Side-chain changes in a minibinder against a glyoxylase I family protein

The binder covers a stretch of β-sheet, its adjoining loops and a helical segment near the C-terminus of its target, a glyoxylase I family protein from Mycobacteriaceae. All structures and effects here are computed rather than measured, resting on how a prediction rates the interface.

Target sequence: MSEFRAGAVRYLVTDLERSVDFYTGIGFLLVQQRGPVAILTNAALTLWLSGPGSSGSRPLPDGRSQRPGGSNRLVLEVSEIESRIAELERRGVPFRNTLEVGPGGKQVQVEDPDGNPIELFEPASGGGFHAASAGGQAPRSSRAVDTAISE

Starting binder, 93 residues: SSEEAERIIEAAKRLAEQPRHRRLGRKFEKLARFMRDASTSASAYWGLEVSIKLLERNEGEMSEEDVERFRRLFEKARRRLQAELDRELEALI

Co-folded model of the target and the binder:
Amino acid sequence: MSEFRAGAVRYLVTDLERSVDFYTGIGFLLVQQRGPVAILTNAALTLWLSGPGSSGSRPLPDGRSQRPGGSNRLVLEVSEIESRIAELERRGVPFRNTLEVGPGGKQVQVEDPDGNPIELFEPASGGGFHAASAGGQAPRSSRAVDTAISE
Amino acid sequence: SSEEAERIIEAAKRLAEQPRHRRLGRKFEKLARFMRDASTSASAYWGLEVSIKLLERNEGEMSEEDVERFRRLFEKARRRLQAELDRELEALI
Repeated sequence: MSEFRAGAVRYLVTDLERSVDFYTGIGFLLVQQRGPVAILTNAALTLWLSGPGSSGSRPLPDGRSQRPGGSNRLVLEVSEIESRIAELERRGVPFRNTLEVGPGGKQVQVEDPDGNPIELFEPASGGGFHAASAGGQAPRSSRAVDTAISE
Repeated sequence: SSEEAERIIEAAKRLAEQPRHRRLGRKFEKLARFMRDASTSASAYWGLEVSIKLLERNEGEMSEEDVERFRRLFEKARRRLQAELDRELEALI
């Protein structure tokens, strides 16, 4: 077994409540929130939101600030990506690009309220991270939870 | 919380022995194995929340004894996971 075990992705945020609202609005479950930090999850994907005053947002020892943004991103599998895009556009979510279509599927990148990147990915038929467990619809409910149940 | 997940697995297998609940029991077992094998307490908590909603959707078709058994097991699992999450959050702050 590897000495390195899967854990979480950390995103830095400037307004924890705003960011919790954003991520729960795209299907994450808020697991727990205390002080400047929140733990969210979508099945096996655990996300730490680290706000001002958290240890995770502290400047590095060489003085560099740690900032949201960059090009490295979460990838979330979606169905009916064009409908997801339209919904996010209505909510005013910033997009980094337009829908890209290739042999592996369709993808587009959006930003959370602090400019952290998130890729939405609709795999080509039969592909994707969760083909065995996917299947739910997700208008307003906790979609990840409903999807797991429907299988 | 491994112990709690194993007890849920056992209860799910017992439920699946009833022909009318075979599929439901297998769903509970799959979720409990996900909880047992989860790499983080947050992922295990996700599996628990999914299990609770699955119970809510199906409790009208289950015996009162089976419903109460799963409720008791889920409540115990919730208490254990909350304690783990509390410790993890202190490390993050």

Each mutant is compared with the parent sequence, meaning the best design so far. Target residues are always marked as such; all others belong to the binder.

What follows from combining R23→A, K30→R, S43→E and K53→Q? In helix 3, S43 hydrogen-bonds to target T46 and the target A43 backbone, while K53 grazes target I149. R23 and K30, in helix 2, have no steady partner.

Result: The mutant ranks far worse. E43 rests against target A44 without either hydrogen bond, and Q53 meets target V145. Losing serine's short polar links is a plausible cause, though it is not tested alone.

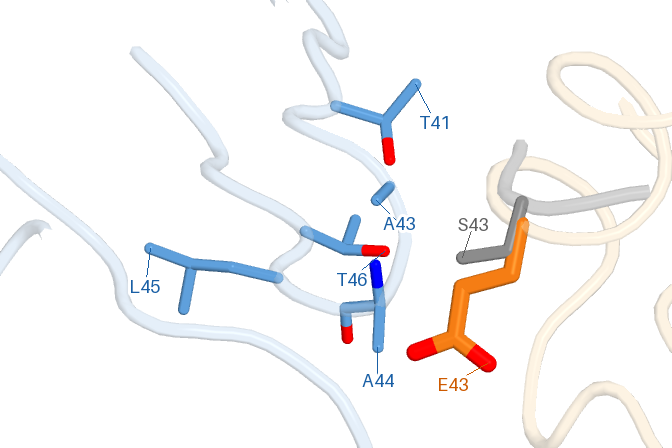
S43→E near target A43, A44 and T46, with the old side chain gray, the new one orange and target residues blue. Each close-up shows one of several predicted models, with close polar atoms joined by dashes; the discussion ignores those that don't recur across predictions.

How does A42→N fare, given that this helix 3 alanine sits against target V31?

Result: The calculation strongly disfavors it. N42 contacts target T46 instead, and the neighboring loop residues S39 and T40 lose their hold on target A6, G7 and T46. The larger, polar side chain probably displaces that loop.

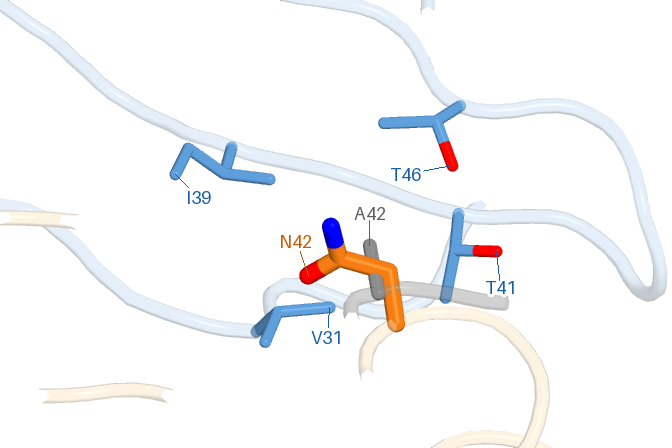
A42→N among target V31, I39, T41 and T46.

L54, in helix 3, makes no lasting contact with the target. What does L54→V do?

Result: It is predicted to be neutral, and the parent sequence stays. V54 reaches target I149 and K27 hydrogen-bonds to the target A148 backbone, so added contacts need not improve a ranking.

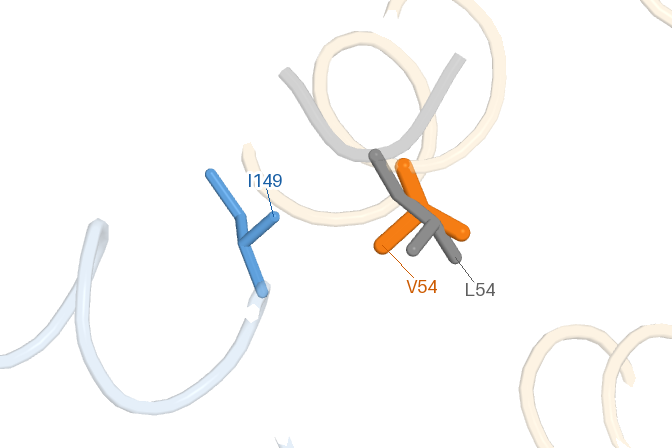
L54→V beside target I149.

What happens with W46→F, L92→M and I93→L? W46 in helix 3 lies on target L29, T41, A43 and A144. L92 in helix 4 covers target V37, I39 and W48, and the terminal I93 touches target R34 and P36. Both hydrogen-bond through their backbones to target S55.

Result: This mutant ranks better and becomes the parent sequence. F46 keeps target L29, T41 and A43 while trading target A144 for P139, S141 and V145. M92 retains its partners and adds a backbone hydrogen bond with target S55, and L93 lies on target P36 and V37. Flexible methionine may seat the chain end better, but the three effects cannot be separated here.

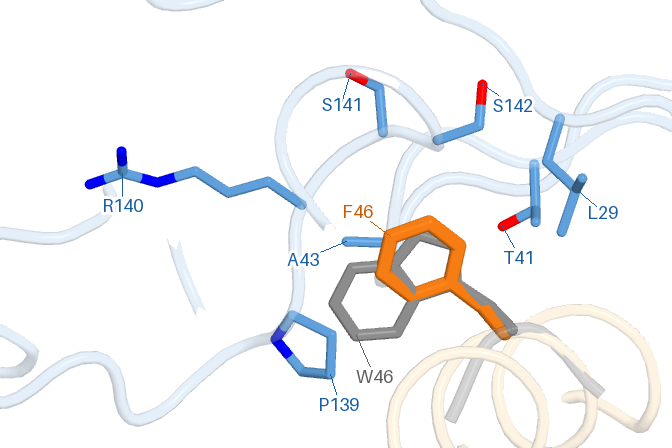
W46→F with target L29, T41, A43, P139 and S141.

L85, in helix 4, leans on target V31. How does L85→M compare?

Result: It ranks worse. M85 still touches target V31, but S39, T40 and E88 lose packing against target A6, T46 and I39, respectively. The longer side chain may shift the binder on the sheet.

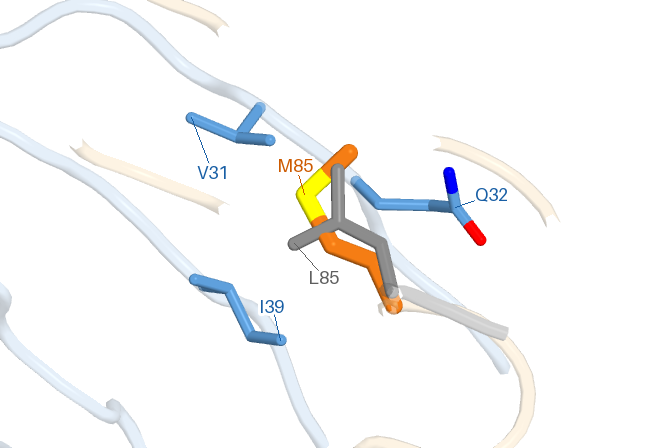
L85→M near target V31, Q32 and I39.

What is the effect of F46→K, G47→A and E88→M? F46 covers the patch around target L29, T41 and A43, and G47 has no regular partner. E88, in helix 4, lies along target I39 and W48 and hydrogen-bonds to the latter.

Result: The set is predicted to be strongly deleterious. K46 loses target A43 and hydrogen-bonds to the target L30 backbone, while M88 keeps the packing without the hydrogen bond. A charge on a largely nonpolar patch may be costly, as may the lost bond.

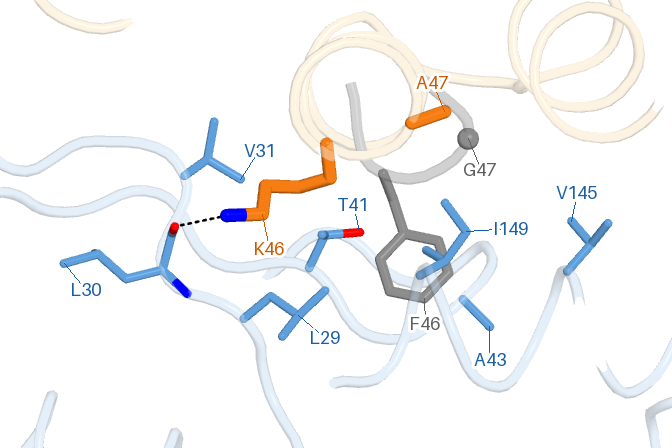
F46→K and G47→A with target L29, L30, V31, T41 and A43.

Where do Y45→M, F46→Y, V50→I and E88→D place the design? In helix 3, Y45 touches target L29 and V31, F46 covers its patch, and V50 meets target V145. E88 contacts target I39 and W48.

Result: The calculation disfavors this mutant. M45 keeps only target V31, Y46 loses target P139 and S141, I50 stays on target V145, and D88 just grazes target I39. Thinner packing may explain the decline, with no single substitution clearly responsible.

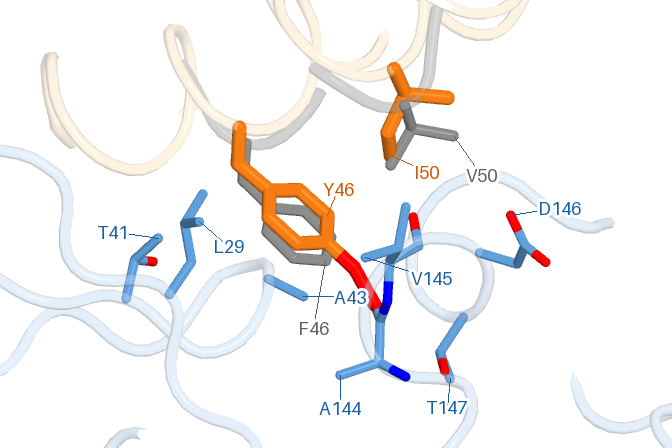
F46→Y and V50→I near target L29, T41, A43 and V145.

L93 rests on target P36 and V37 and shares a backbone hydrogen bond with target S55. What comes of L93→T?

Result: It ranks worse. T93 only brushes this region, and its hydrogen bond is gone. Threonine is probably too short and polar to hold the chain end in place.

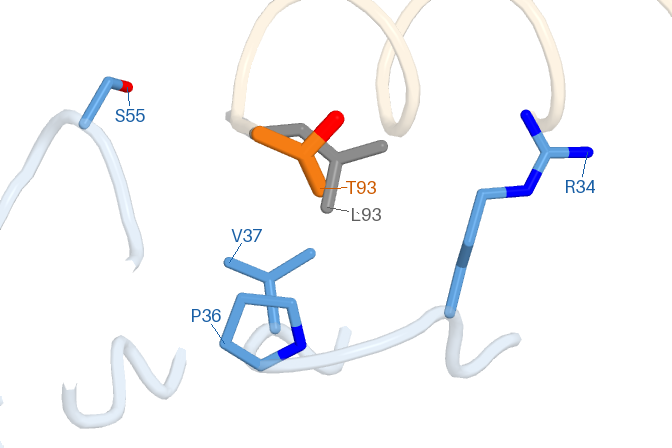
L93→T beside target R34, P36, V37 and S55.

How do R57→K, Q82→E and L85→N fare together? R57 in helix 3 forms a salt bridge with target D146 and touches target I149. In helix 4, Q82 hydrogen-bonds to target Q32 and L85 meets target V31.

Result: The ranking is essentially unchanged, and none is kept. K57 and N85 preserve the packing, but the salt bridge and hydrogen bond disappear. Those polar links seem dispensable, unless opposing effects cancel.

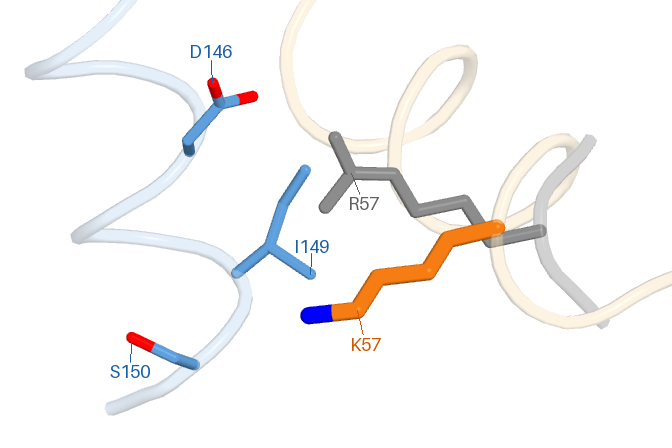
R57→K near target D146, I149 and S150.

What about F34→I, S43→Y, V50→A and L85→E? F34 in helix 2 contacts target A43, A44, A138 and P139, and S43 hydrogen-bonds to the target A43 backbone. V50 and L85 touch target V145 and V31, respectively.

Result: This mutant ranks far worse, and the prediction cannot place it reliably on the target. There are no new contacts to interpret, although crowding by Y43 and reduced nonpolar packing are reasonable guesses.

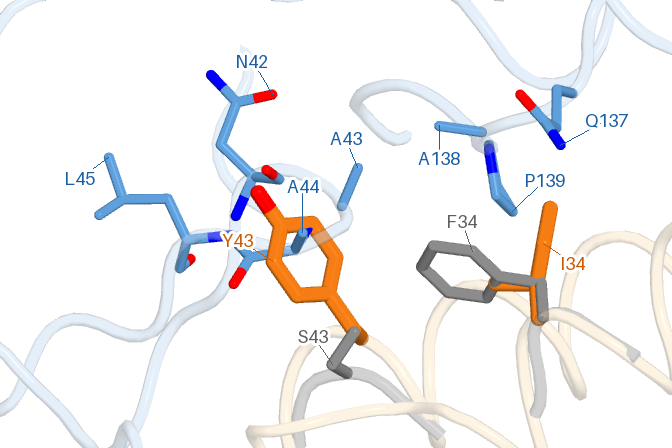
S43→Y and F34→I laid onto the parent's pose, near target A43, A44, A138 and P139.

E88 lies against target I39 and W48 and hydrogen-bonds to the tryptophan. What does E88→F do alone?

Result: It is strongly disfavored. F88 touches both residues but cannot form the hydrogen bond, and K27, T40 and F46 lose contacts farther away. The bulky ring may disturb the fit of the whole binder.

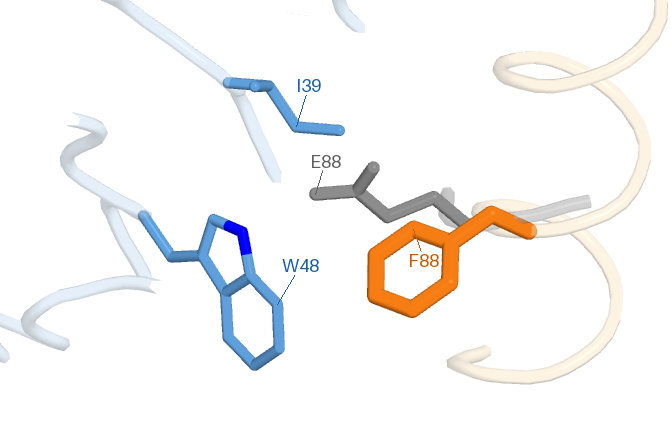
E88→F against target I39 and W48.

L89, in helix 4, sits among target Q32, R34, V37 and I39. How does L89→I rank?

Result: It is predicted to be beneficial and joins the parent sequence. I89 keeps those partners and adds target Q33, although S39 loses target A6. Isoleucine has leucine's size but branches nearer the backbone, a shape that apparently suits these strands.

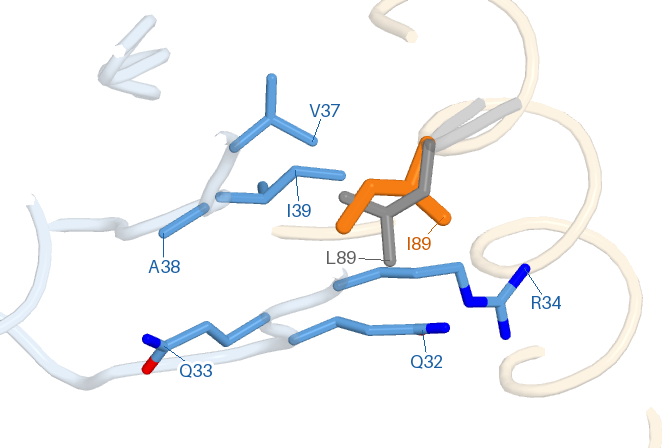
L89→I among target Q32, Q33, R34, V37 and I39.

What follows from E49→V, K53→A, E88→D and A91→S? In helix 3, E49 touches target L29, while K53 lies on target V145 and I149 and forms a salt bridge with target D146. In helix 4, E88 contacts target I39 and W48, and A91 grazes target S55.

Result: The calculation favors this mutant, and all four substitutions are carried forward. The S91 backbone hydrogen-bonds to target S55 and S39 regains target A6, yet V49, A53 and D88 make only glancing contact. The contacts do not readily explain the gain. They do suggest that the hydrogen bond to target W48 is dispensable, pointing to bulk as the trouble with F88.

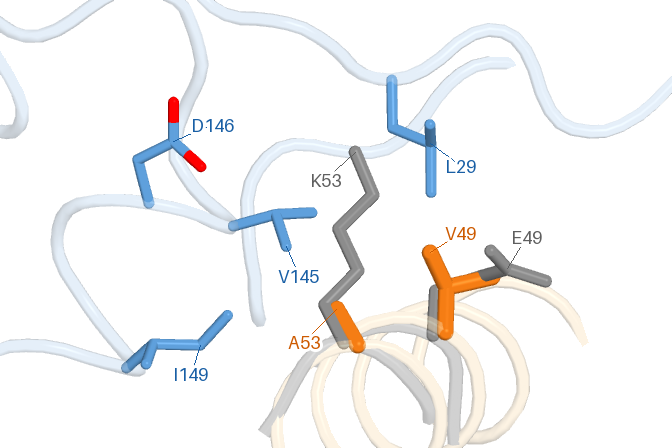
K53→A and E49→V near target L29, V145, D146 and I149.

How does the design respond to S39→T, T40→L, F46→L and D86→E? In the loop, S39 touches target A6, and T40 meets target G7 and hydrogen-bonds to target T46. F46 covers target L29, T41 and A43, and D86 in helix 4 hydrogen-bonds to target Q32.

Result: It ranks far worse. L40 and L46 have no steady partners, T39 only skims the surface, and F34 and S43 lose target A43. E86 forms a salt bridge with target R34, which apparently cannot offset the loosening of the loop and helix 3.

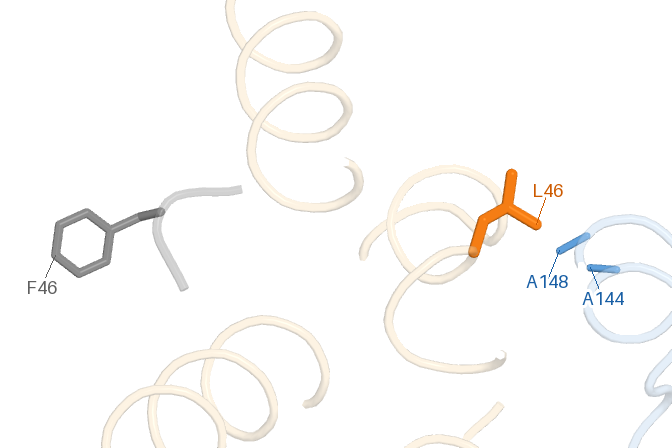
F46→L with target A144 and A148, the old binder laid onto the new pose.

With F46 on target L29, T41 and A43, what does the reversion F46→W do?

Result: It is predicted to be neutral, so F46 stays. W46 covers the same patch and adds target A138. Either ring seems to serve, hinting that the earlier gain owed more to M92 or L93, though the surrounding sequence has since changed.

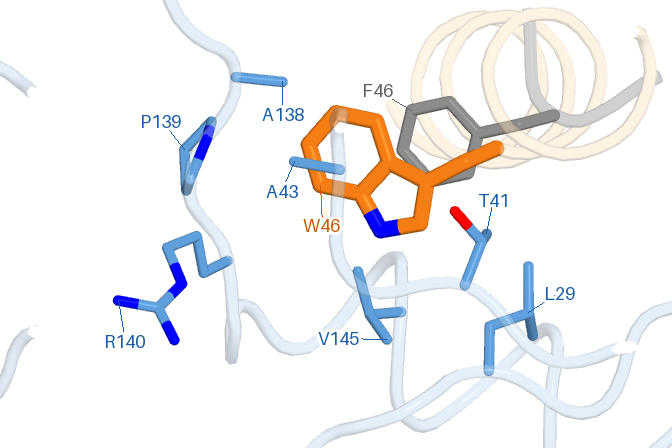
F46→W with target L29, T41, A43 and A138.

M92 lies on target V37, I39 and W48, with its backbone hydrogen-bonded to target S55. What is the effect of M92→K?

Result: The substitution is predicted to be strongly deleterious. K92 keeps the backbone bonds but loses target I39, while S91 loses its bond to target S55 and L93 leaves target P36. Lysine is long and flexible like methionine, so its charge on this hydrophobic patch is the likely problem.

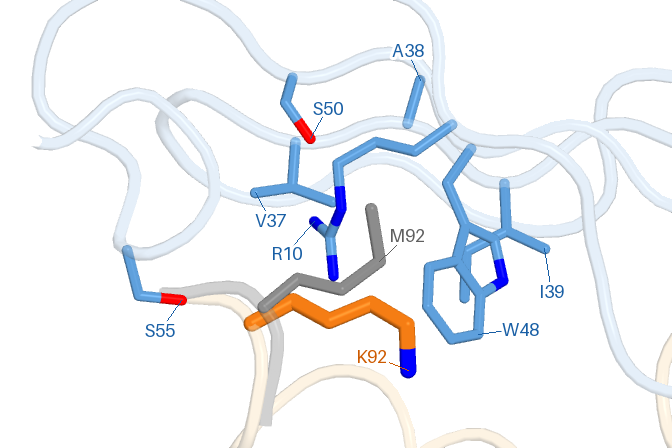
M92→K among target R10, V37, I39, W48 and S55.

The best design overall carries W46→F, E49→V, K53→A, E88→D, L89→I, A91→S, L92→M and I93→L. It ranks far better than the start, and its interface is predicted with confidence.

Final sequence: SSEEAERIIEAAKRLAEQPRHRRLGRKFEKLARFMRDASTSASAYFGLVVSIALLERNEGEMSEEDVERFRRLFEKARRRLQAELDRDIESML

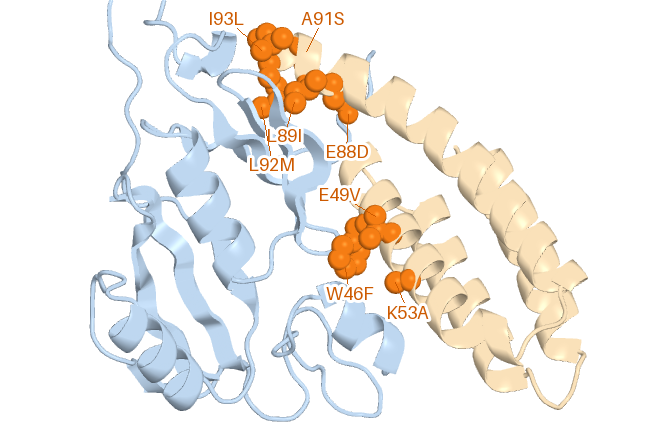
The final complex, with the target pale blue, the binder pale orange and side chains that differ from the start as orange spheres.

The predictions favor a binder whose C-terminal end lays nonpolar side chains over target P36, V37, I39 and W48. Isoleucine ranks above leucine at 89, methionine far above lysine at 92, and leucine above threonine at 93, with the backbone of residues 91 to 93 hydrogen-bonded to target S55. Nearby, leucine is preferred to methionine at 85, and position 88 accommodates an acidic residue but not phenylalanine.

Along helix 3, the predictions favor phenylalanine or tryptophan at 46, over target L29, T41 and A43, and a small alanine at 42. They also support keeping the small hydrogen-bonding residues T40 and S43, although that evidence comes from combined substitutions. Individual salt bridges to target D146 appear to matter less. The changes to avoid are charge on the nonpolar patches, added bulk at 42 or 88, and a short polar residue at the chain end.